Mutating a minibinder against bacterioferritin

The target was bacterioferritin: MSTIKVSAQLLDLLNKAIAREIQVTIQYMWQHVQWSGVKGFAVQDELKKIAITEMKHAEAIAERLFYLGGTPTTKPEPIFVGETLKEMIAQDTKDEEGAVKLYRQIIDIARKEGDETTNRLFRQILQDEEDHHDTFTSLLEEI

The starting binder was: MKKSKLPEWIFEVLINLLKIIVKHGIFDSKEVEKMVEKLEKNSDNPEGIWQGFEELWELLEDMMKEKEQ

A model of the two together, with the target as the first chain:
């Protein structure tokens, strides 16, 4: 048995991360399918790419949480669809900002507890979330 | 085994996502049945769960494109 012991706080934060990843997976997927009529805009393509990435994040975090002895949640955080493109992308931007903050917290705690694998995992995920945030802010500037 | 529980977790997540999709009225019951069948087909194979996830995603995209026509 090679399992490192980590705090209940870290396990809870991993579950918050999972719930958020599940949330944005379906939120971005819904927006992708709903936004079929925007000419000259790659919004649908970006939303699909990001949704797929978030799904992979949820799986990776859940696998880590299982290894640590936790029980991954299956329930997303609340989903917001919005009525306009601007509302949808503004909410997506805020969701990515929240993820960046949460994941920086997880990275710091994992480092302090010696959980190098969780730390490495979330540094990789954080890079993706910062890229997503940049994408969404750029999209907001264009509409 | 902790990895042996990942396929069950993925299945529950997909079911919850389908419930949300149905609640918003995008798909009818026959379309949902197809999605459930895809998930069940892959539920017995832990390495096939990711493939089931991708197939569900593709099915959702195809079905949504058909509705927009």
């Amino acid at each position: 048995m090679s399992t490192i012991k980590v705090s209940a706080q870290l396990l809870d934060l991993l579950n918050k991360a999972i719930a958020r990843e599940i949330q944005v997976t379906i939120q971005y997927m819904w927006q992708h399918v709903q936004w079929s009529g925007v000419k000259g805009f790659a919004v649908q393509d970006e939303l699909k790419k990001i949704a797929i990435t978030e799904m992979k994040h949820a799986e990776a975090i859940a696998e880590r949480l299982f290894y640590l002895g936790g029980t991954p949640t299956t329930k997303p955080e609340p989903i917001f669809v919005g009525e306009t493109l601007k509302e949808m992308i503004a909410q997506d931007t805020k969701d990515e900002e929240g993820a960046v903050k949460l994941y920086r917290q997880i990275i710091d705690i994992a480092r302090k507890e010696g959980d190098e694998t969780t730390n490495r995992l979330f540094r990789q995920i954080l890079q993706d979330e910062e890229d997503h945030h940049d994408t969404f802010t750029s999209l907001l500037e264009e509409i | 085994m902790k990895k042996s529980k990942l396929p069950e977790w993925i299945f529950e997540v997909l079911i919850n996502l389908l419930k949300i999709i149905v609640k918003h009225g995008i798909f009818d019951s026959k379309e949902v049945e197809k999605m459930v069948e895809k998930l069940e087909k892959n539920s017995d194979n832990p390495e096939g769960i990711w493939q089931g996830f991708e197939e569900l995603w593709e099915l959702l995209e195809d079905m949504m494109k058909e509705k927009e026509q």

All structures and effects on binding described here were computed from models of the complex, and none was measured.

The first mutant changed Gly52 to Ala in the binder's third helix, where the glycine had no consistent contact with the target. The calculation was indifferent to it, so the starting design remained the reference. Alanine made no lasting contact either, which probably explains why the added methyl mattered so little.

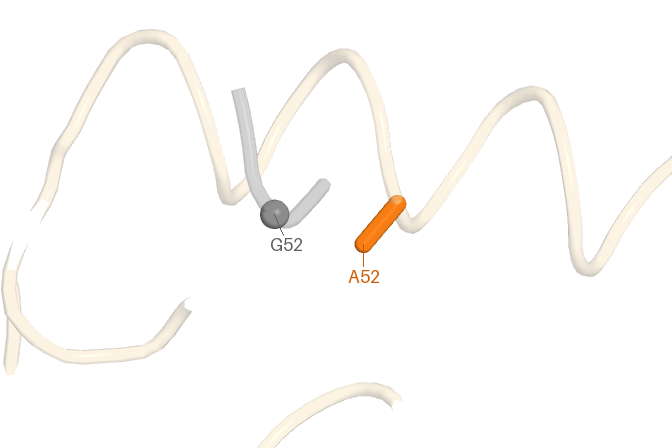
Gly52 to Ala, with the old residue gray and the new one orange; target residues, blue in close-ups, are too distant to appear here. Each close-up shows one of several predicted models, with close polar atoms joined by dashes; the text goes by what most predictions agree on, which may be fewer bonds.

Leu6 to Glu altered a first-helix residue that lay against the target's Glu59, Glu63 and Phe66. This mutant was disfavored by the calculation and dropped. It could not be placed reliably on the target, plausibly because a negative charge had replaced a nonpolar side chain beside two glutamates.

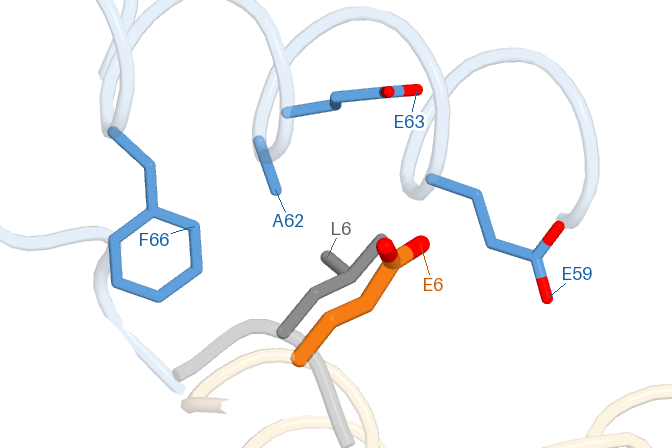
Leu6 to Glu beside target Glu59, Ala62, Glu63 and Phe66.

Next, Leu6 to Met came with Ile21 to Phe and Glu68 to Arg. Leu6 had the contacts just described, Ile21 in the first helix touched target Ile26, and Glu68 at the end of the third had no regular partner. The calculation favored the combination, which became the reference. Met6 added target Ala62 to the leucine's contacts, Phe21 spanned target Ile26, Met29 and Trp30, and Arg68 hydrogen-bonded to the target backbone at Val33, Gln34 and Ser36. Both the wider nonpolar coverage and the hydrogen bonds could have contributed.

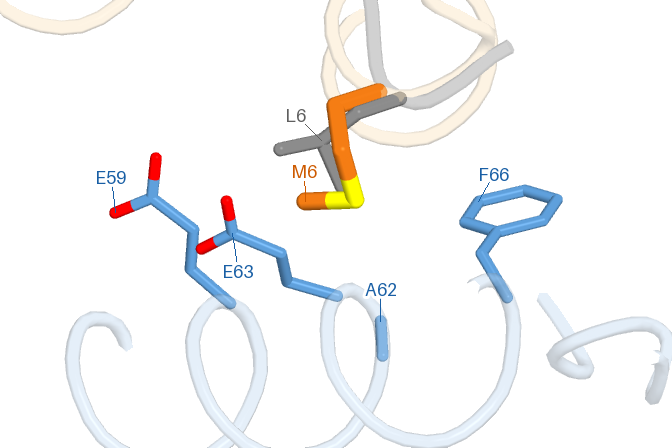
Leu6 to Met with target Glu59, Ala62, Glu63 and Phe66.

Asn16 to Met replaced a first-helix residue that hydrogen-bonded to the backbone of target Thr74. It was strongly disfavored, and Asn16 stayed. The model gave no dependable binding geometry. Methionine cannot donate a hydrogen bond as an amide does, so the mutation likely removed a polar anchor that positioned the helix.

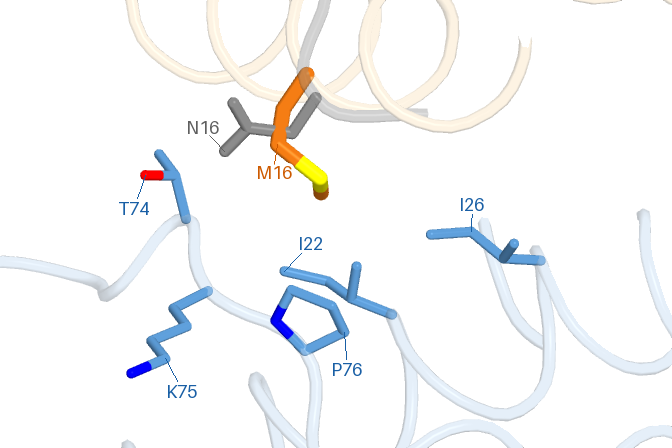
Asn16 to Met near target Ile22, Ile26, Thr74, Lys75 and Pro76.

Arg68 to Tyr changed the residue bonded to the target backbone at Val33, Gln34 and Ser36. The calculation disfavored it, and the arginine was retained. Tyrosine found no stable partner, although binder Trp50 picked up target Ile52. A long, flexible arginine with several donors seems better suited to backbone carbonyls than a rigid ring.

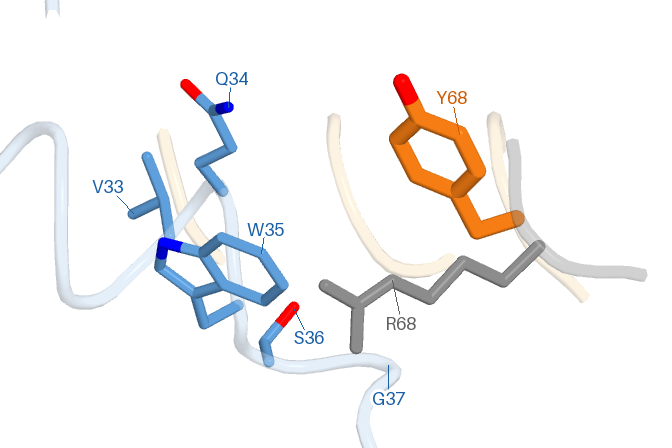
Arg68 to Tyr alongside the target stretch from Val33 to Gly37.

In the loop after the binder's first helix, Ile26 to Phe modified a contact with target Trp30. This mutant was favored and took over as the reference. Phe26 kept the same partner, while binder Arg68 lost its bond to target Ser36. The flat phenyl ring may fit against tryptophan better than a branched side chain does.

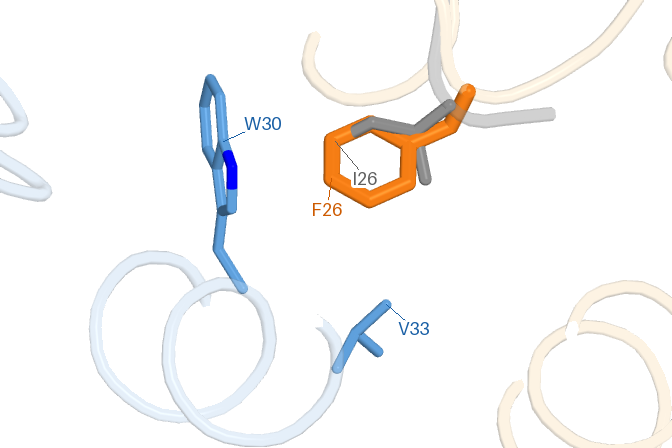
Binder Ile26 to Phe with target Trp30 and Val33.

Another mutant combined Lys2 to Arg, Ile20 to Leu and Phe26 to Leu. Lys2, in the N-terminal loop, had no persistent contact, Ile20 in the first helix touched target Ile26 and Ile79, and Phe26 rested on target Trp30. The set was disfavored and discarded. Arg2 formed a salt bridge with target Glu63, but Leu20 no longer reached Ile79, and Leu26 met Trp30 without an aromatic ring. Either leucine might have outweighed the new charge pair.

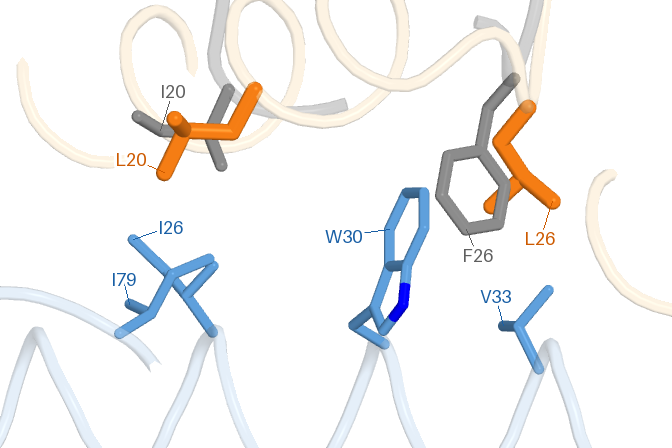
Ile20 to Leu and Phe26 to Leu among target Ile26, Trp30, Val33 and Ile79.

Leu17 to Ala, Phe26 to Tyr and Ile49 to Tyr were made together. Leu17 in the first helix contacted target Ile26, Phe26 contacted target Trp30, and Ile49 in the third helix met target Met55 and Glu59. The calculation disfavored this mutant, leaving the reference unchanged. Ala17 still touched Ile26 and Tyr26 added a hydrogen bond to Trp30, while Tyr49 lost the isoleucine's contacts. Thinner packing at positions 17 and 49 may have cost more than the bond returned.

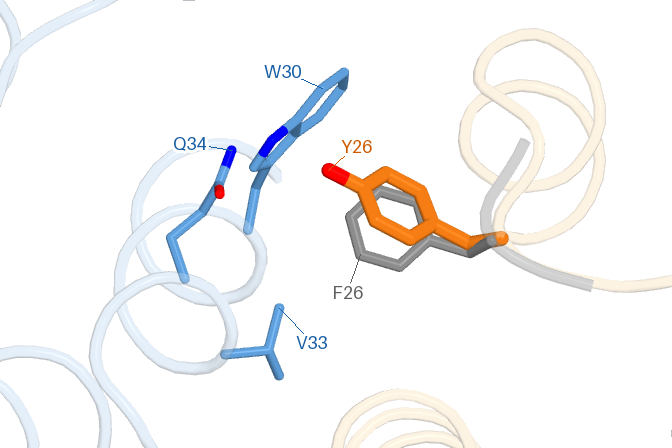
Phe26 to Tyr next to target Trp30, Val33 and Gln34.

Then came Met6 to Phe, His24 to Met and Trp57 to Asp. Met6 covered target Glu59, Ala62, Glu63 and Phe66, His24 in the first helix touched target Trp30, and Trp57 in the third lay on target Met29, His32 and Lys48. Heavily disfavored by the calculation, the mutant was set aside. Its placement was too uncertain to assign contacts. Putting a small, charged aspartate where a large ring had covered Met29 is a reasonable suspect, though the other mutations cannot be cleared.

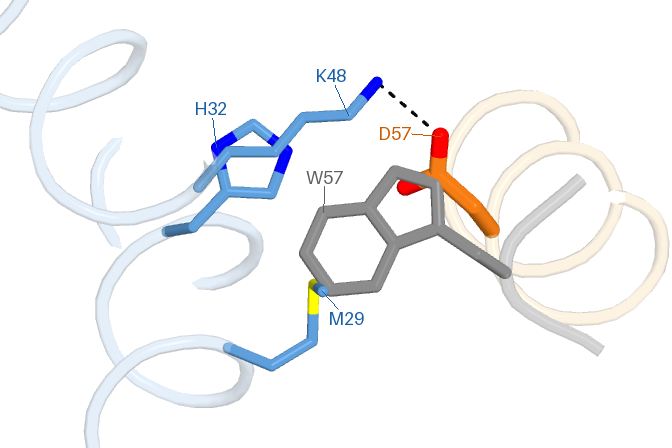
Trp57 to Asp with target Met29, His32 and Lys48.

Trp57 to Phe was tried with Leu17 to Ile and Ile49 to Leu. On the target, Trp57 touched Met29, His32 and Lys48, Leu17 touched Ile26, and Ile49 touched Met55 and Glu59. The calculation favored this mutant by a wide margin, making it the reference. Phe57 kept the tryptophan's partners and added target Ala51 and Ile52, Ile17 added target Met29, and Leu49 fell out of regular contact. Elsewhere, binder Glu61 gained target His32 and binder Leu60 left Met29. The smaller ring and altered branching may have let the helices fit more snugly, but no single mutation can be credited.

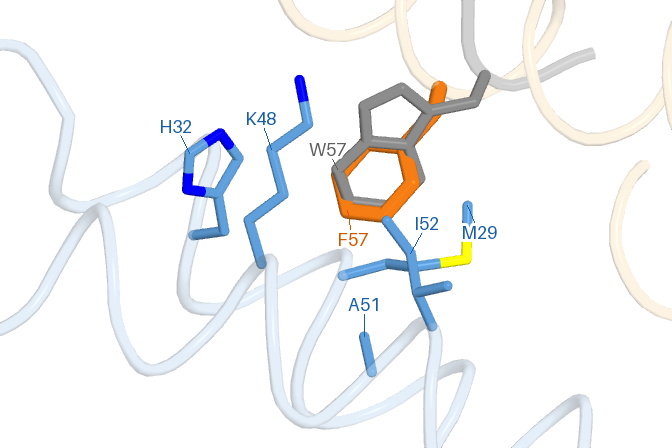
Trp57 to Phe amid target Met29, His32, Lys48, Ala51 and Ile52.

The next mutant carried His24 to Phe, Phe53 to Glu and Arg68 to Glu. His24 adjoined target Trp30, Phe53 in the third helix sat on target Thr25, Met29 and Met55, and Arg68 now rested against target Gly37. It was sharply disfavored and not kept. Phe24 held on to Trp30, Glu68 disengaged, and Glu53 lay by target Met55 and Lys56, close to the like charge of Glu59. Among other shifts, binder Val13 and Trp50 lost Met55, and Trp50 lost its hydrogen bond to Glu59. A carboxylate probably suited this methionine-rich surface poorly, although its effect was not isolated.

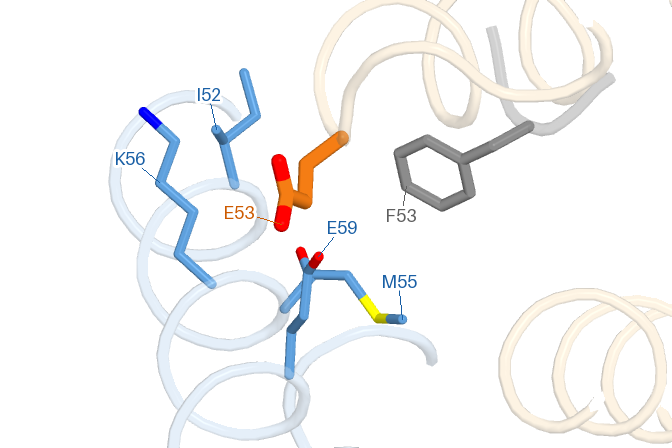
Phe53 to Glu near target Ile52, Met55, Lys56 and Glu59, with the old binder overlaid on the new pose.

His24 to Tyr, Trp50 to Glu and Met64 to Val followed. His24 contacted target Trp30; in the third helix, Trp50 lay against target Met55 and Glu59, hydrogen-bonding to the latter, and Met64 touched target Val33. The calculation disfavored the trio, and the reference stood. Tyr24 and Val64 preserved their predecessors' partners, whereas Glu50 traded the tryptophan's contacts for a salt bridge with target Lys56. That pair may have been poor compensation for the indole's broad face and hydrogen bond.

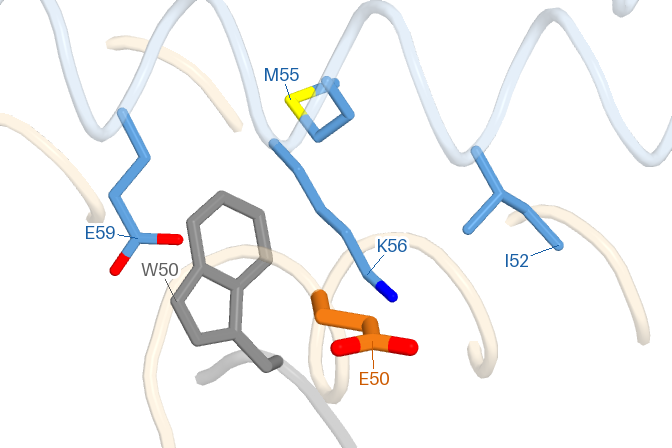
Trp50 to Glu beside target Ile52, Met55, Lys56 and Glu59.

Phe53 to Asn, Leu60 to Phe and Arg68 to Trp all fell in the third helix. Phe53 covered target Thr25, Met29 and Met55, Leu60 only grazed target Met29 and Val33, and Arg68 touched target Gly37. This mutant was strongly disfavored and went no further. Asn53 retained only Met55, Phe60 settled on Met29, and Trp68 met target Gln34. Binder Val13 again lost Met55, and Trp50 its bond to target Glu59. Both polar replacements of Phe53 thus came with similar losses, suggesting that its ring supported the surrounding interface, though neither was tested alone.

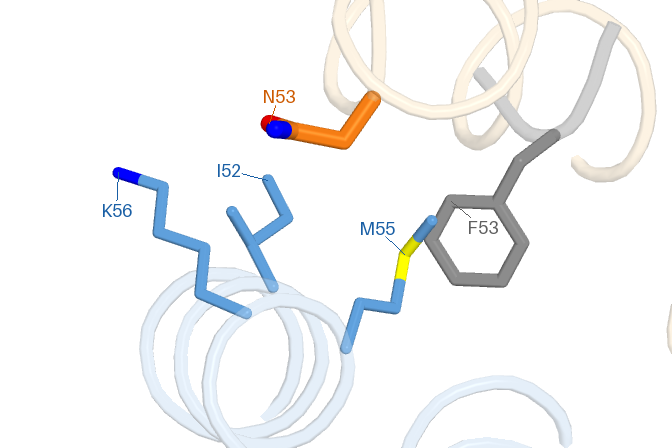
Phe53 to Asn near target Ile52, Met55 and Lys56, with the old binder superimposed on the new pose.

Met1 to Ser was paired with Ile10 to Leu. The terminal Met1 had no lasting target contact, and Ile10 in the first helix just brushed target Glu59. The pair was favored by the calculation and became the reference. Ser1 stayed unengaged, Leu10 lightly touched target Met55 and Glu59, and binder Arg68 regained its hydrogen bond to the backbone of target Ser36. These small differences do not clearly explain the gain.

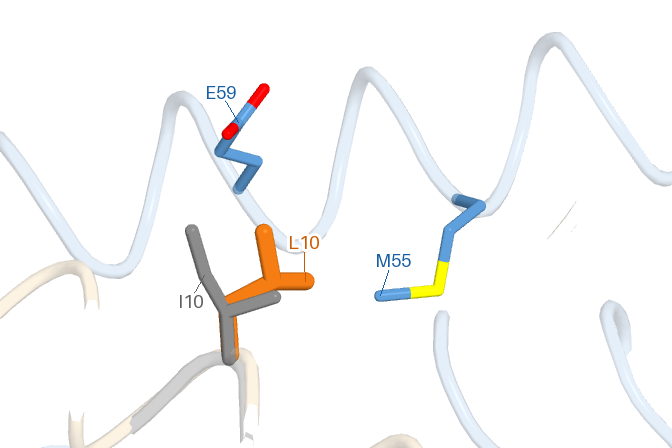
Ile10 to Leu with target Met55 and Glu59.

Asn45 to Thr, Trp50 to Arg and Glu55 to Gln came as a set. Neither Asn45 in a loop nor Glu55 in the third helix consistently met the target, while Trp50 touched target Met55, Lys56 and Glu59 and hydrogen-bonded to that glutamate. The calculation disfavored the mutant, so it was not adopted. Thr45 and Gln55 remained without partners, Arg50 kept only Glu59, now through a salt bridge, and binder Arg68 lost its bond to target Ser36. As with glutamate at position 50, a charge pair apparently failed to replace the ring's packing.

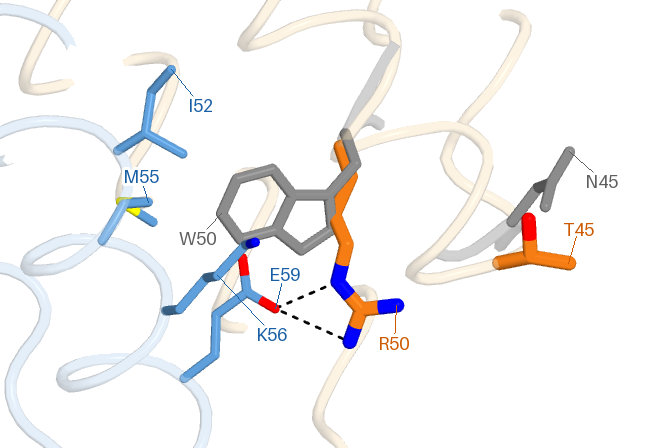
Trp50 to Arg and Asn45 to Thr, shown with target Ile52, Met55, Lys56 and Glu59.

Ile20 to Val was combined with Met63 to Ala. Ile20 touched target Ile26, and Met63 in the third helix had no regular partner. The mutant was neither favored nor disfavored, and the reference was kept. Val20 contacted target Ile26 and Ile79, binder Trp9 gained target Ile18, and Arg68 lost its bond to target Ser36. The gains and loss may have cancelled.

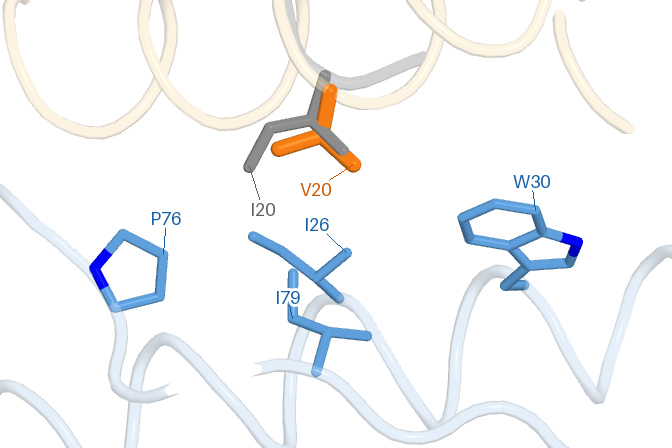
Ile20 to Val among target Ile26, Trp30, Pro76 and Ile79.

The best design overall was the reference established by Met1 to Ser and Ile10 to Leu, which also carried Met6, Ile17, Phe21, Phe26, Leu49, Phe57 and Arg68 from earlier mutants. The calculation favored it greatly over the start, and its interface was predicted with confidence.

Its sequence was: SKKSKMPEWLFEVLINILKIFVKHGFFDSKEVEKMVEKLEKNSDNPEGLWQGFEELFELLEDMMKEKRQ

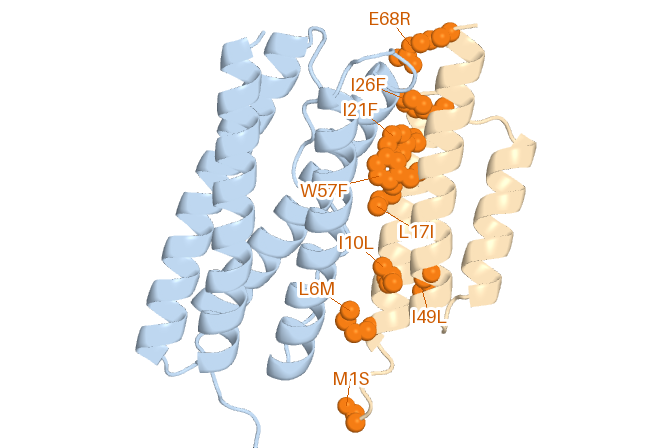
The final complex, with the target pale blue, the binder pale orange and side chains that differ from the start as orange spheres.

Taken together, the predictions favored broad nonpolar coverage of the target's helices. In the binder's third helix, that meant aromatic Trp50, Phe53 and Phe57 over the surface around target Met29, Ile52 and Met55. From the first helix and following loop, Met6 and Trp9 covered the region of target Phe66, aliphatic Val13, Ile17 and Ile20 met target Ile22 or Ile26, and the rings of Phe21, His24 and Phe26 gathered at target Trp30. The preferred polar contacts included donors to the target backbone, with Asn16 at target Thr74 and Arg68 at target Gln34 and Ser36. Single mutations supported Asn16, Phe26 and Arg68, while the other choices rested on combined mutations or modelled contacts alone.

The predictions argued against glutamate at position 6, methionine at 16 and tyrosine at 68 and, less directly, against charged or small polar replacements for the rings at 50, 53 and 57. No mutant that gained a salt bridge while giving up an aromatic contact was favored.